Scientist: Which surface does this antibody Fv cover?

Colleague: A patch of helices, strands and loops on a PadR N-terminal domain-containing transcription regulator from Actinomycetes. Every structure and binding outcome here is computed, not measured.

Scientist: I'm numbering sequentially along each chain, without an antibody scheme.

Target: MHGRELRGLLHPFLLLLILERPGHGYDLIDRLRAMGMPDVEPGHVYRVLRGLERDRSVISVWETTGAGPARRCYELTAKGRHDLRSWTVRLAQLDQVIGACLRRAAGAFEGTRAGHPERYAAARH

Starting design: VH: QVQLVQSGAEVKKPGASVKVSCKASGYSITDYDINWMRQAPGQGLEWMGWISPSSGSTTYADKFQGRVTFTLDTSISTAYMELSRLRSDDTAVYYCARVSDDGSGFDYWGQGTLVTVSS VL: DVVMTQSPLSLPVTLGQPASISCRSSQSVVLRSGRNRLHWYLQKPGQSPQLLIYLASNRFSGVPDRFSGSGSGTDFTLKISRVEAEDVGVYYCMQDYELPFTFGQGTKLEIK

Judge VH p.Asp33Glu + VH p.Gly103Arg + VL p.Arg32Met + VL p.Phe101Thr: does binding drop?

Colleague: Yes, predicted binding drops sharply. Originally, VH Asp33 forms a salt bridge with target Lys79, VH Gly103 grazes Arg56, VL Arg32 meets Glu20 and Pro22, and VL Phe101 rests on Ala78. The mutant cannot be placed reliably, and no single substitution can be blamed.

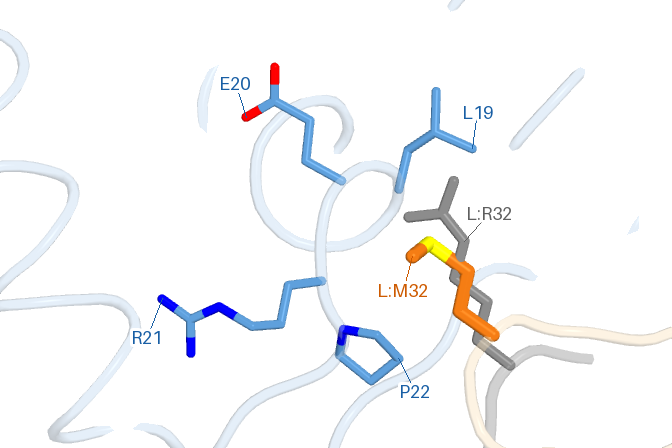
VL p.Arg32Met, old side chain gray and new orange, with target Glu20 and Pro22 in blue. Only one of the repeated predictions is pictured each time, with dashes for its possible hydrogen bonds; the text counts only contacts that most of the models share.

Scientist: Might VL p.Leu99Ile be expected to bind more poorly?

Colleague: No; predicted binding is similar. Both hydrophobic isomers lie against target His82. The start remains the working design.

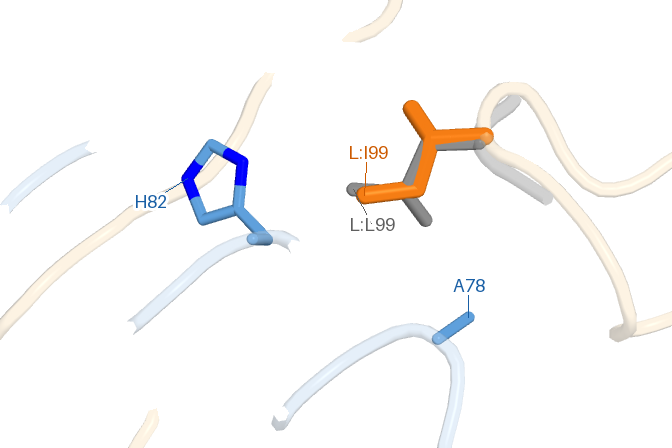
VL p.Leu99Ile with target Ala78 and His82.

Scientist: What's the binding outcome of VL p.Tyr97Leu?

Colleague: A large predicted reduction. Tyrosine's backbone hydrogen-bonds to target Arg81, whereas the mutant has no dependable placement. Leucine could make that bond too, so the ring may help support the loop.

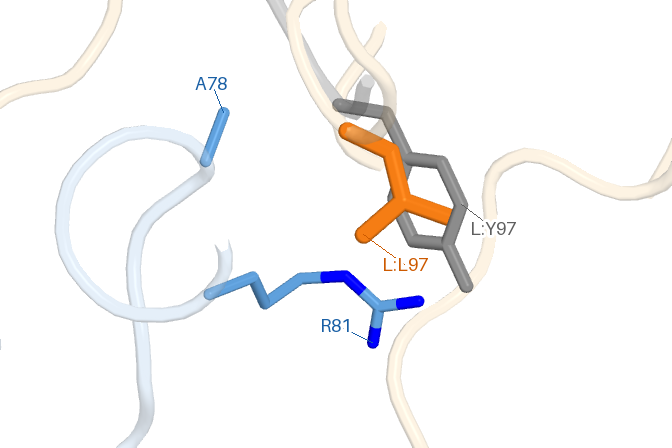
VL p.Tyr97Leu with target Ala78 and Arg81.

Scientist: Before I order VL p.Ser33Ile, does it hurt binding?

Colleague: No, it's predicted to help. Serine hydrogen-bonds to target Glu75. Isoleucine bonds to it through the backbone while packing against Pro22, Ile59, Ser60, Val61 and Glu75. Covering this largely nonpolar patch probably outweighs a lost hydrogen bond between VH Ser52 and target Asp55. This becomes the working design.

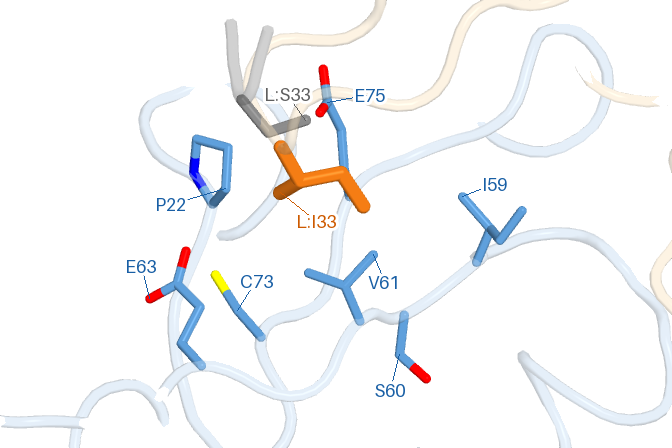
VL p.Ser33Ile with target Pro22, Ile59, Val61 and Glu75.

Scientist: Judge VH p.Ser52Thr + VH p.Asp102Ser + VL p.Arg35Leu + VL p.Arg37Lys: does binding drop?

Colleague: No, modelled binding climbs. VL Leu35 covers target Ile59 and Val61, where arginine covers only Val61. VL Arg32 gains a hydrogen bond to target Ile18's backbone and packing against Glu75. VH position 52 loses its bond to target Lys79, and the other two positions stay marginal. Better nonpolar coverage may contribute, but no substitution is isolated. All four enter the working design.

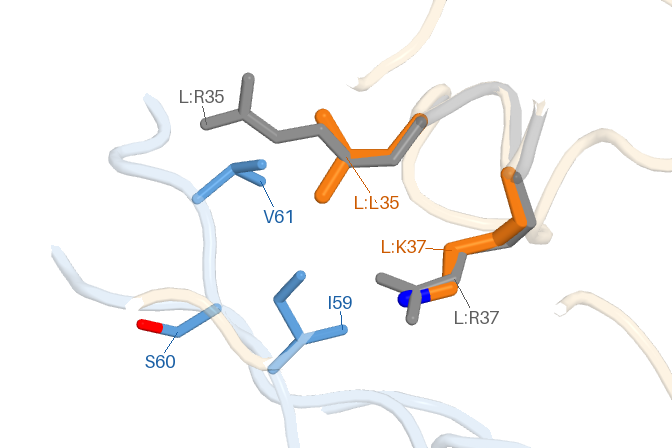
VL p.Arg35Leu + VL p.Arg37Lys with target Ile59, Ser60 and Val61.

Scientist: Might VL p.Arg32Ser bind more poorly?

Colleague: Yes, poorer binding is expected. Arginine bonds to the backbones of target Ile18 and Leu19, lies along Pro22 and Glu75, and pairs with Glu75's charge. Serine manages only hydrogen bonds to Glu75, and VL Ile33 also loses target Pro22. Serine is probably too short to pack here.

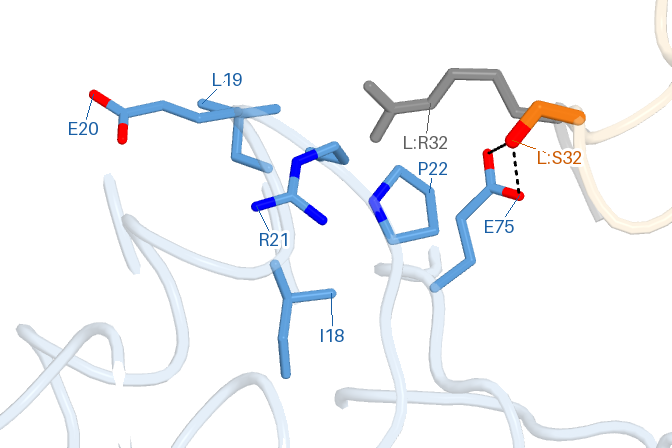
VL p.Arg32Ser with target Ile18, Leu19, Pro22 and Glu75.

Scientist: What's the outcome of VH p.Asp101Asn?

Colleague: No meaningful predicted shift. Both residues hold target Arg56 through their backbone, so the charge seems dispensable. Aspartate stays.

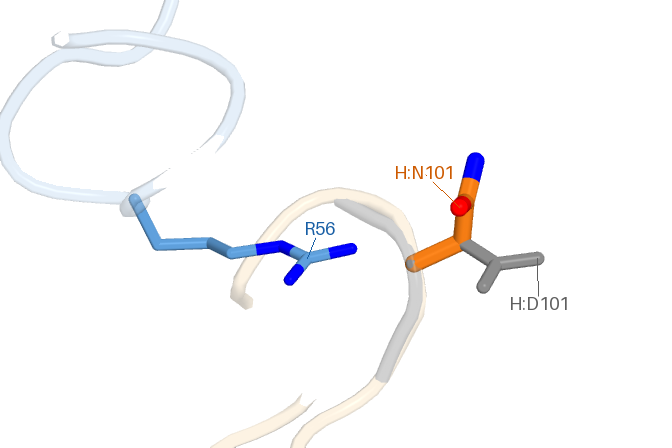
VH p.Asp101Asn with target Arg56.

Scientist: Before VH p.Asp31Asn goes on the order sheet, does it hurt?

Colleague: No, it's predicted to be essentially neutral. Its hydrogen bond to target Arg56 also comes from the backbone and survives the swap. The working design is unchanged.

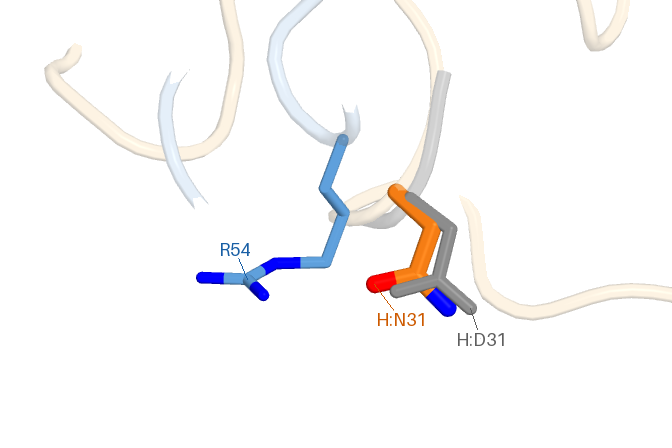
VH p.Asp31Asn with target Arg54.

Scientist: Judge VH p.Val99Tyr + VH p.Gly103Tyr + VL p.Lys37Phe + VL p.Asp96Asn: does binding drop?

Colleague: Yes, computed binding falls steeply. All four original residues only skim the target. VH Tyr99 now presses on target Arg56, and VL Phe37 on Ile59 and Thr77, while VH Tyr103 finds no lasting contact and VL Asn96 stays marginal. Salt bridges appear elsewhere, but VH Tyr32 and Asp101 lose their contacts with target Arg56, and VL Arg32 its Ile18 bond. The combined bulk may displace the loops.

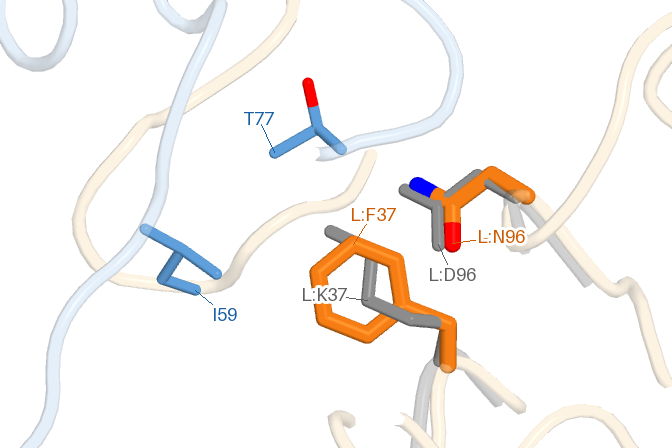
VL p.Lys37Phe + VL p.Asp96Asn with target Ile59 and Thr77.

Scientist: Might VH p.Ser102Glu + VL p.Ile33Leu + VL p.Leu35Arg + VL p.Lys37Met bind more poorly?

Colleague: Yes, weaker binding is expected. VL Leu33 lacks isoleucine's packing against target Ile59 and Ser60, although VL Arg35 keeps Ile59 and Val61 and bonds to Ser60's backbone. VH Glu102 stays peripheral, and VL Met37 loses lysine's faint contact. Hydrogen bonds from VH Asp101 to target Arg56 and VL Arg32 to target Ile18 disappear, so the cost may be spread across loops.

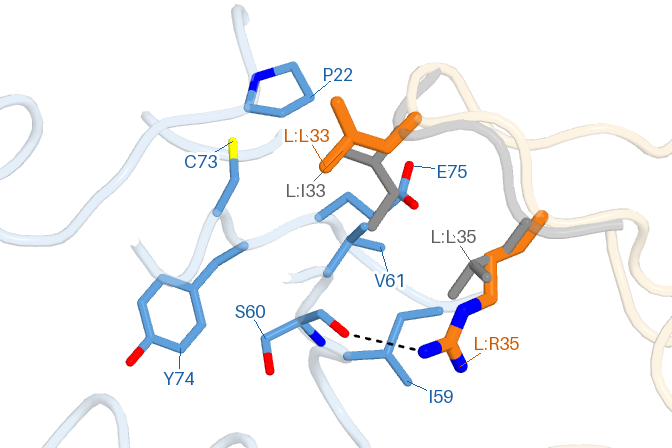
VL p.Ile33Leu + VL p.Leu35Arg with target Pro22, Ile59, Ser60 and Val61.

Scientist: What's the outcome of VL p.Ile33Leu alone?

Colleague: No meaningful shift is predicted. Leucine gives up target Ile59 and Ser60, adds Tyr74, and keeps Pro22, Val61, Cys73 and Glu75. Either branched hydrophobe apparently suits the patch, so this substitution alone doesn't explain the previous mutant. Isoleucine stays.

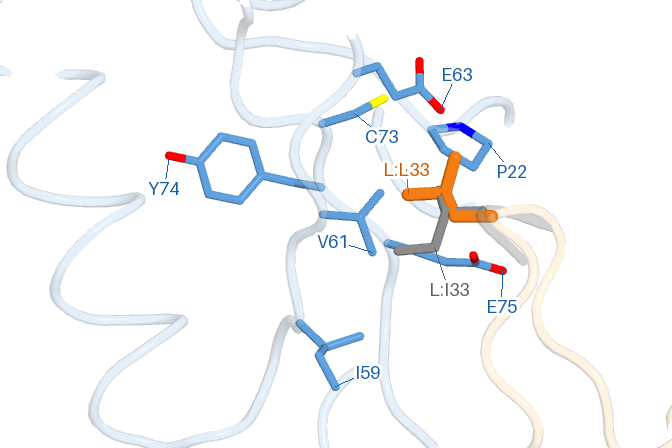
VL p.Ile33Leu with target Pro22, Val61, Cys73, Tyr74 and Glu75.

Scientist: Before I order VL p.Leu99Gly, does it hurt?

Colleague: Yes, modelled binding suffers. Leucine leans on target His82, while glycine merely brushes Ala78. VH Trp50 picks up contact with that histidine, but apparently cannot replace the missing side chain.

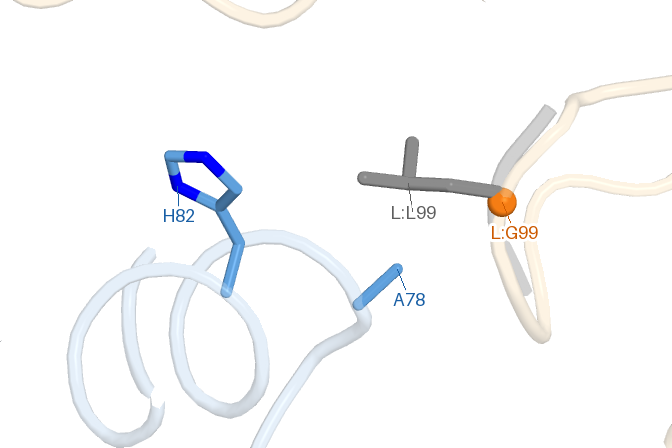
VL p.Leu99Gly with target Ala78 and His82.

Scientist: Judge VL p.Arg32Lys: does binding drop?

Colleague: No, it holds steady in the prediction. Lysine loses the salt bridge to target Glu75 and the bonds to Ile18 and Leu19, yet still lies along Pro22 and Glu75. Set beside serine, this suggests that the long chain's packing matters most. Arginine stays.

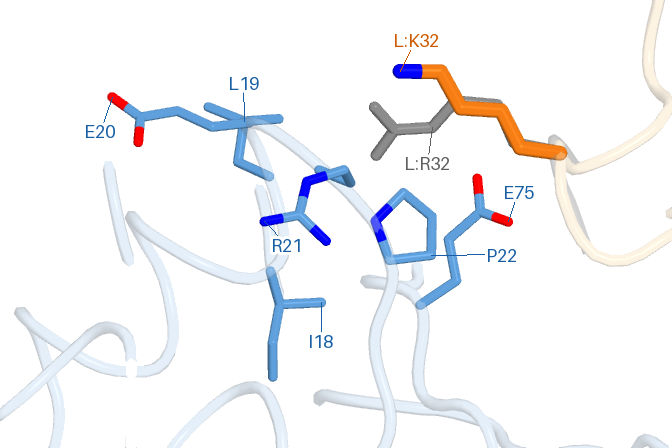
VL p.Arg32Lys with target Ile18, Leu19, Pro22 and Glu75.

Scientist: Might VH p.Gly103Trp bind more poorly?

Colleague: Yes, poorer binding is expected. Glycine hardly reaches target Arg56, whereas tryptophan contacts Glu53, Arg56 and Ile59 and bonds to Glu53's backbone. Despite further gains nearby, VH Asp101 loses its bond to target Arg56. The added contacts don't explain the decline; perhaps the loop needs glycine's flexibility.

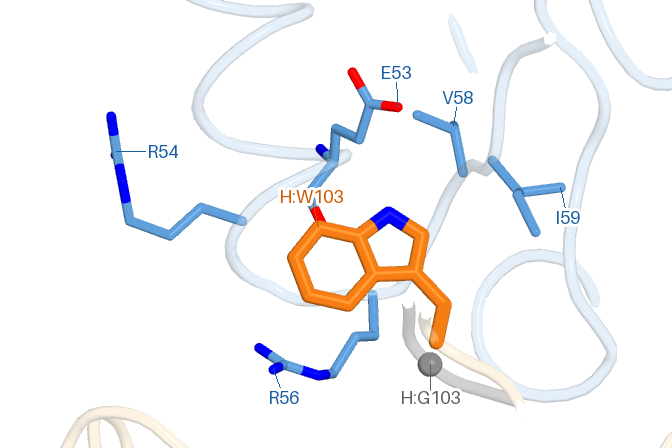
VH p.Gly103Trp with target Glu53, Arg56 and Ile59.

Scientist: What's the outcome of VH p.Asp101Glu + VL p.Val29Leu + VL p.Arg32Ser + VL p.Leu35Lys?

Colleague: A large predicted reduction. VL Ser32 again forfeits arginine's packing, and VL Lys35 trades target Val61 for a bond to Ser60's backbone. VH Glu101 keeps the backbone bond to target Arg56, and VL position 29 stays off the interface. Serine is unfavorable alone, and the others may compound it.

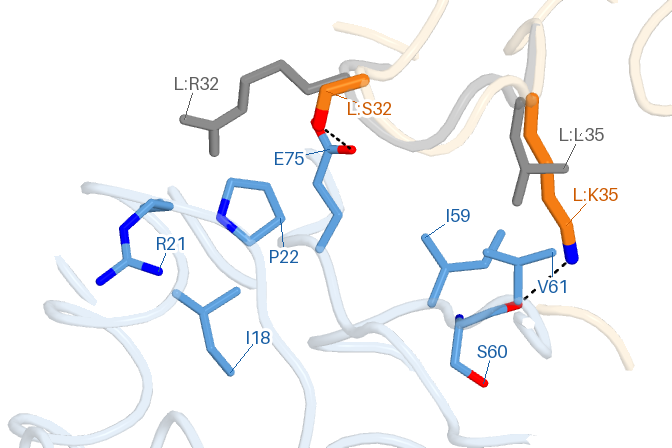
VL p.Arg32Ser + VL p.Leu35Lys with target Pro22, Ser60, Val61 and Glu75.

Scientist: Before I order VL p.Leu31Lys, does it hurt?

Colleague: Yes, predicted binding suffers badly. Lysine retains leucine's contact with target Glu75 and bonds to Leu76's backbone, but brings positive charge close to Arg81. VL Arg32 also loses its bond to target Ile18 and its packing against Glu75. Charge repulsion is a plausible cause.

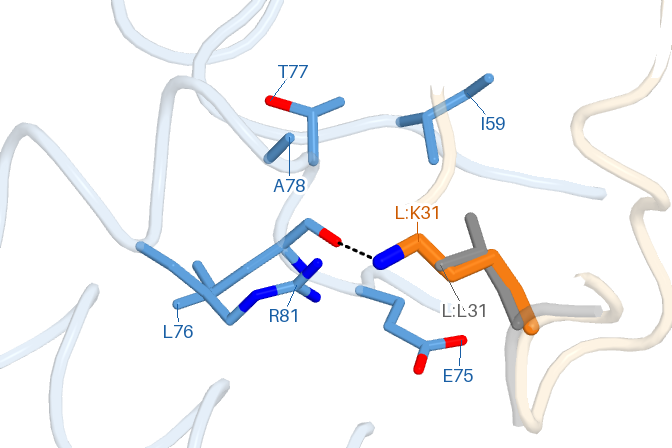
VL p.Leu31Lys with target Glu75, Leu76 and Arg81.

Scientist: Which design comes out best overall?

Colleague: The one carrying VH p.Ser52Thr + VH p.Asp102Ser + VL p.Ser33Ile + VL p.Arg35Leu + VL p.Arg37Lys. It is predicted to bind far better than the start, with a confidently modelled interface.

Final design: VH: QVQLVQSGAEVKKPGASVKVSCKASGYSITDYDINWMRQAPGQGLEWMGWITPSSGSTTYADKFQGRVTFTLDTSISTAYMELSRLRSDDTAVYYCARVSDSGSGFDYWGQGTLVTVSS VL: DVVMTQSPLSLPVTLGQPASISCRSSQSVVLRIGLNKLHWYLQKPGQSPQLLIYLASNRFSGVPDRFSGSGSGTDFTLKISRVEAEDVGVYYCMQDYELPFTFGQGTKLEIK

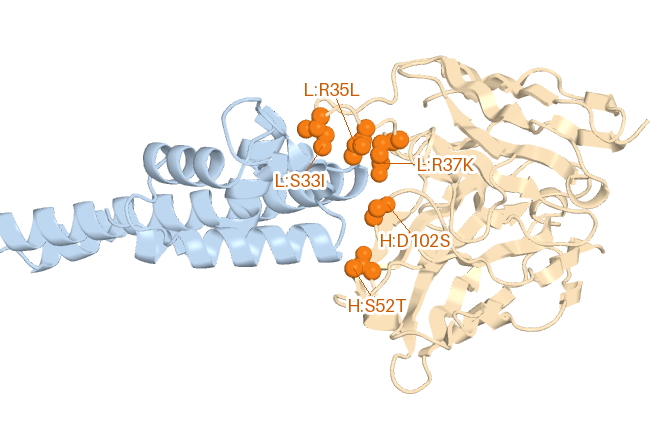
The final complex, target pale blue and binder pale orange, with side chains that differ from the start as orange spheres.

Scientist: What does this target want from a binder?

Colleague: The predictions favor a first VL loop that covers target Pro22, Ile59, Val61 and Glu75: leucine at 31, a long arginine or lysine at 32, isoleucine or leucine at 33, and perhaps leucine at 35, which is never changed alone. They also favor tyrosine at VL 97, and leucine or isoleucine at VL 99 against target His82.

On VH, Asp33 and Trp50 hold target Lys79, while Tyr32 and the backbones of 31 and 101 hold target Arg56, with aspartate or asparagine serving at either backbone position. The predictions argue against positive charge near target Arg81, very short side chains at VL 32 or 99, and bulk at VH 103, even when it adds contacts.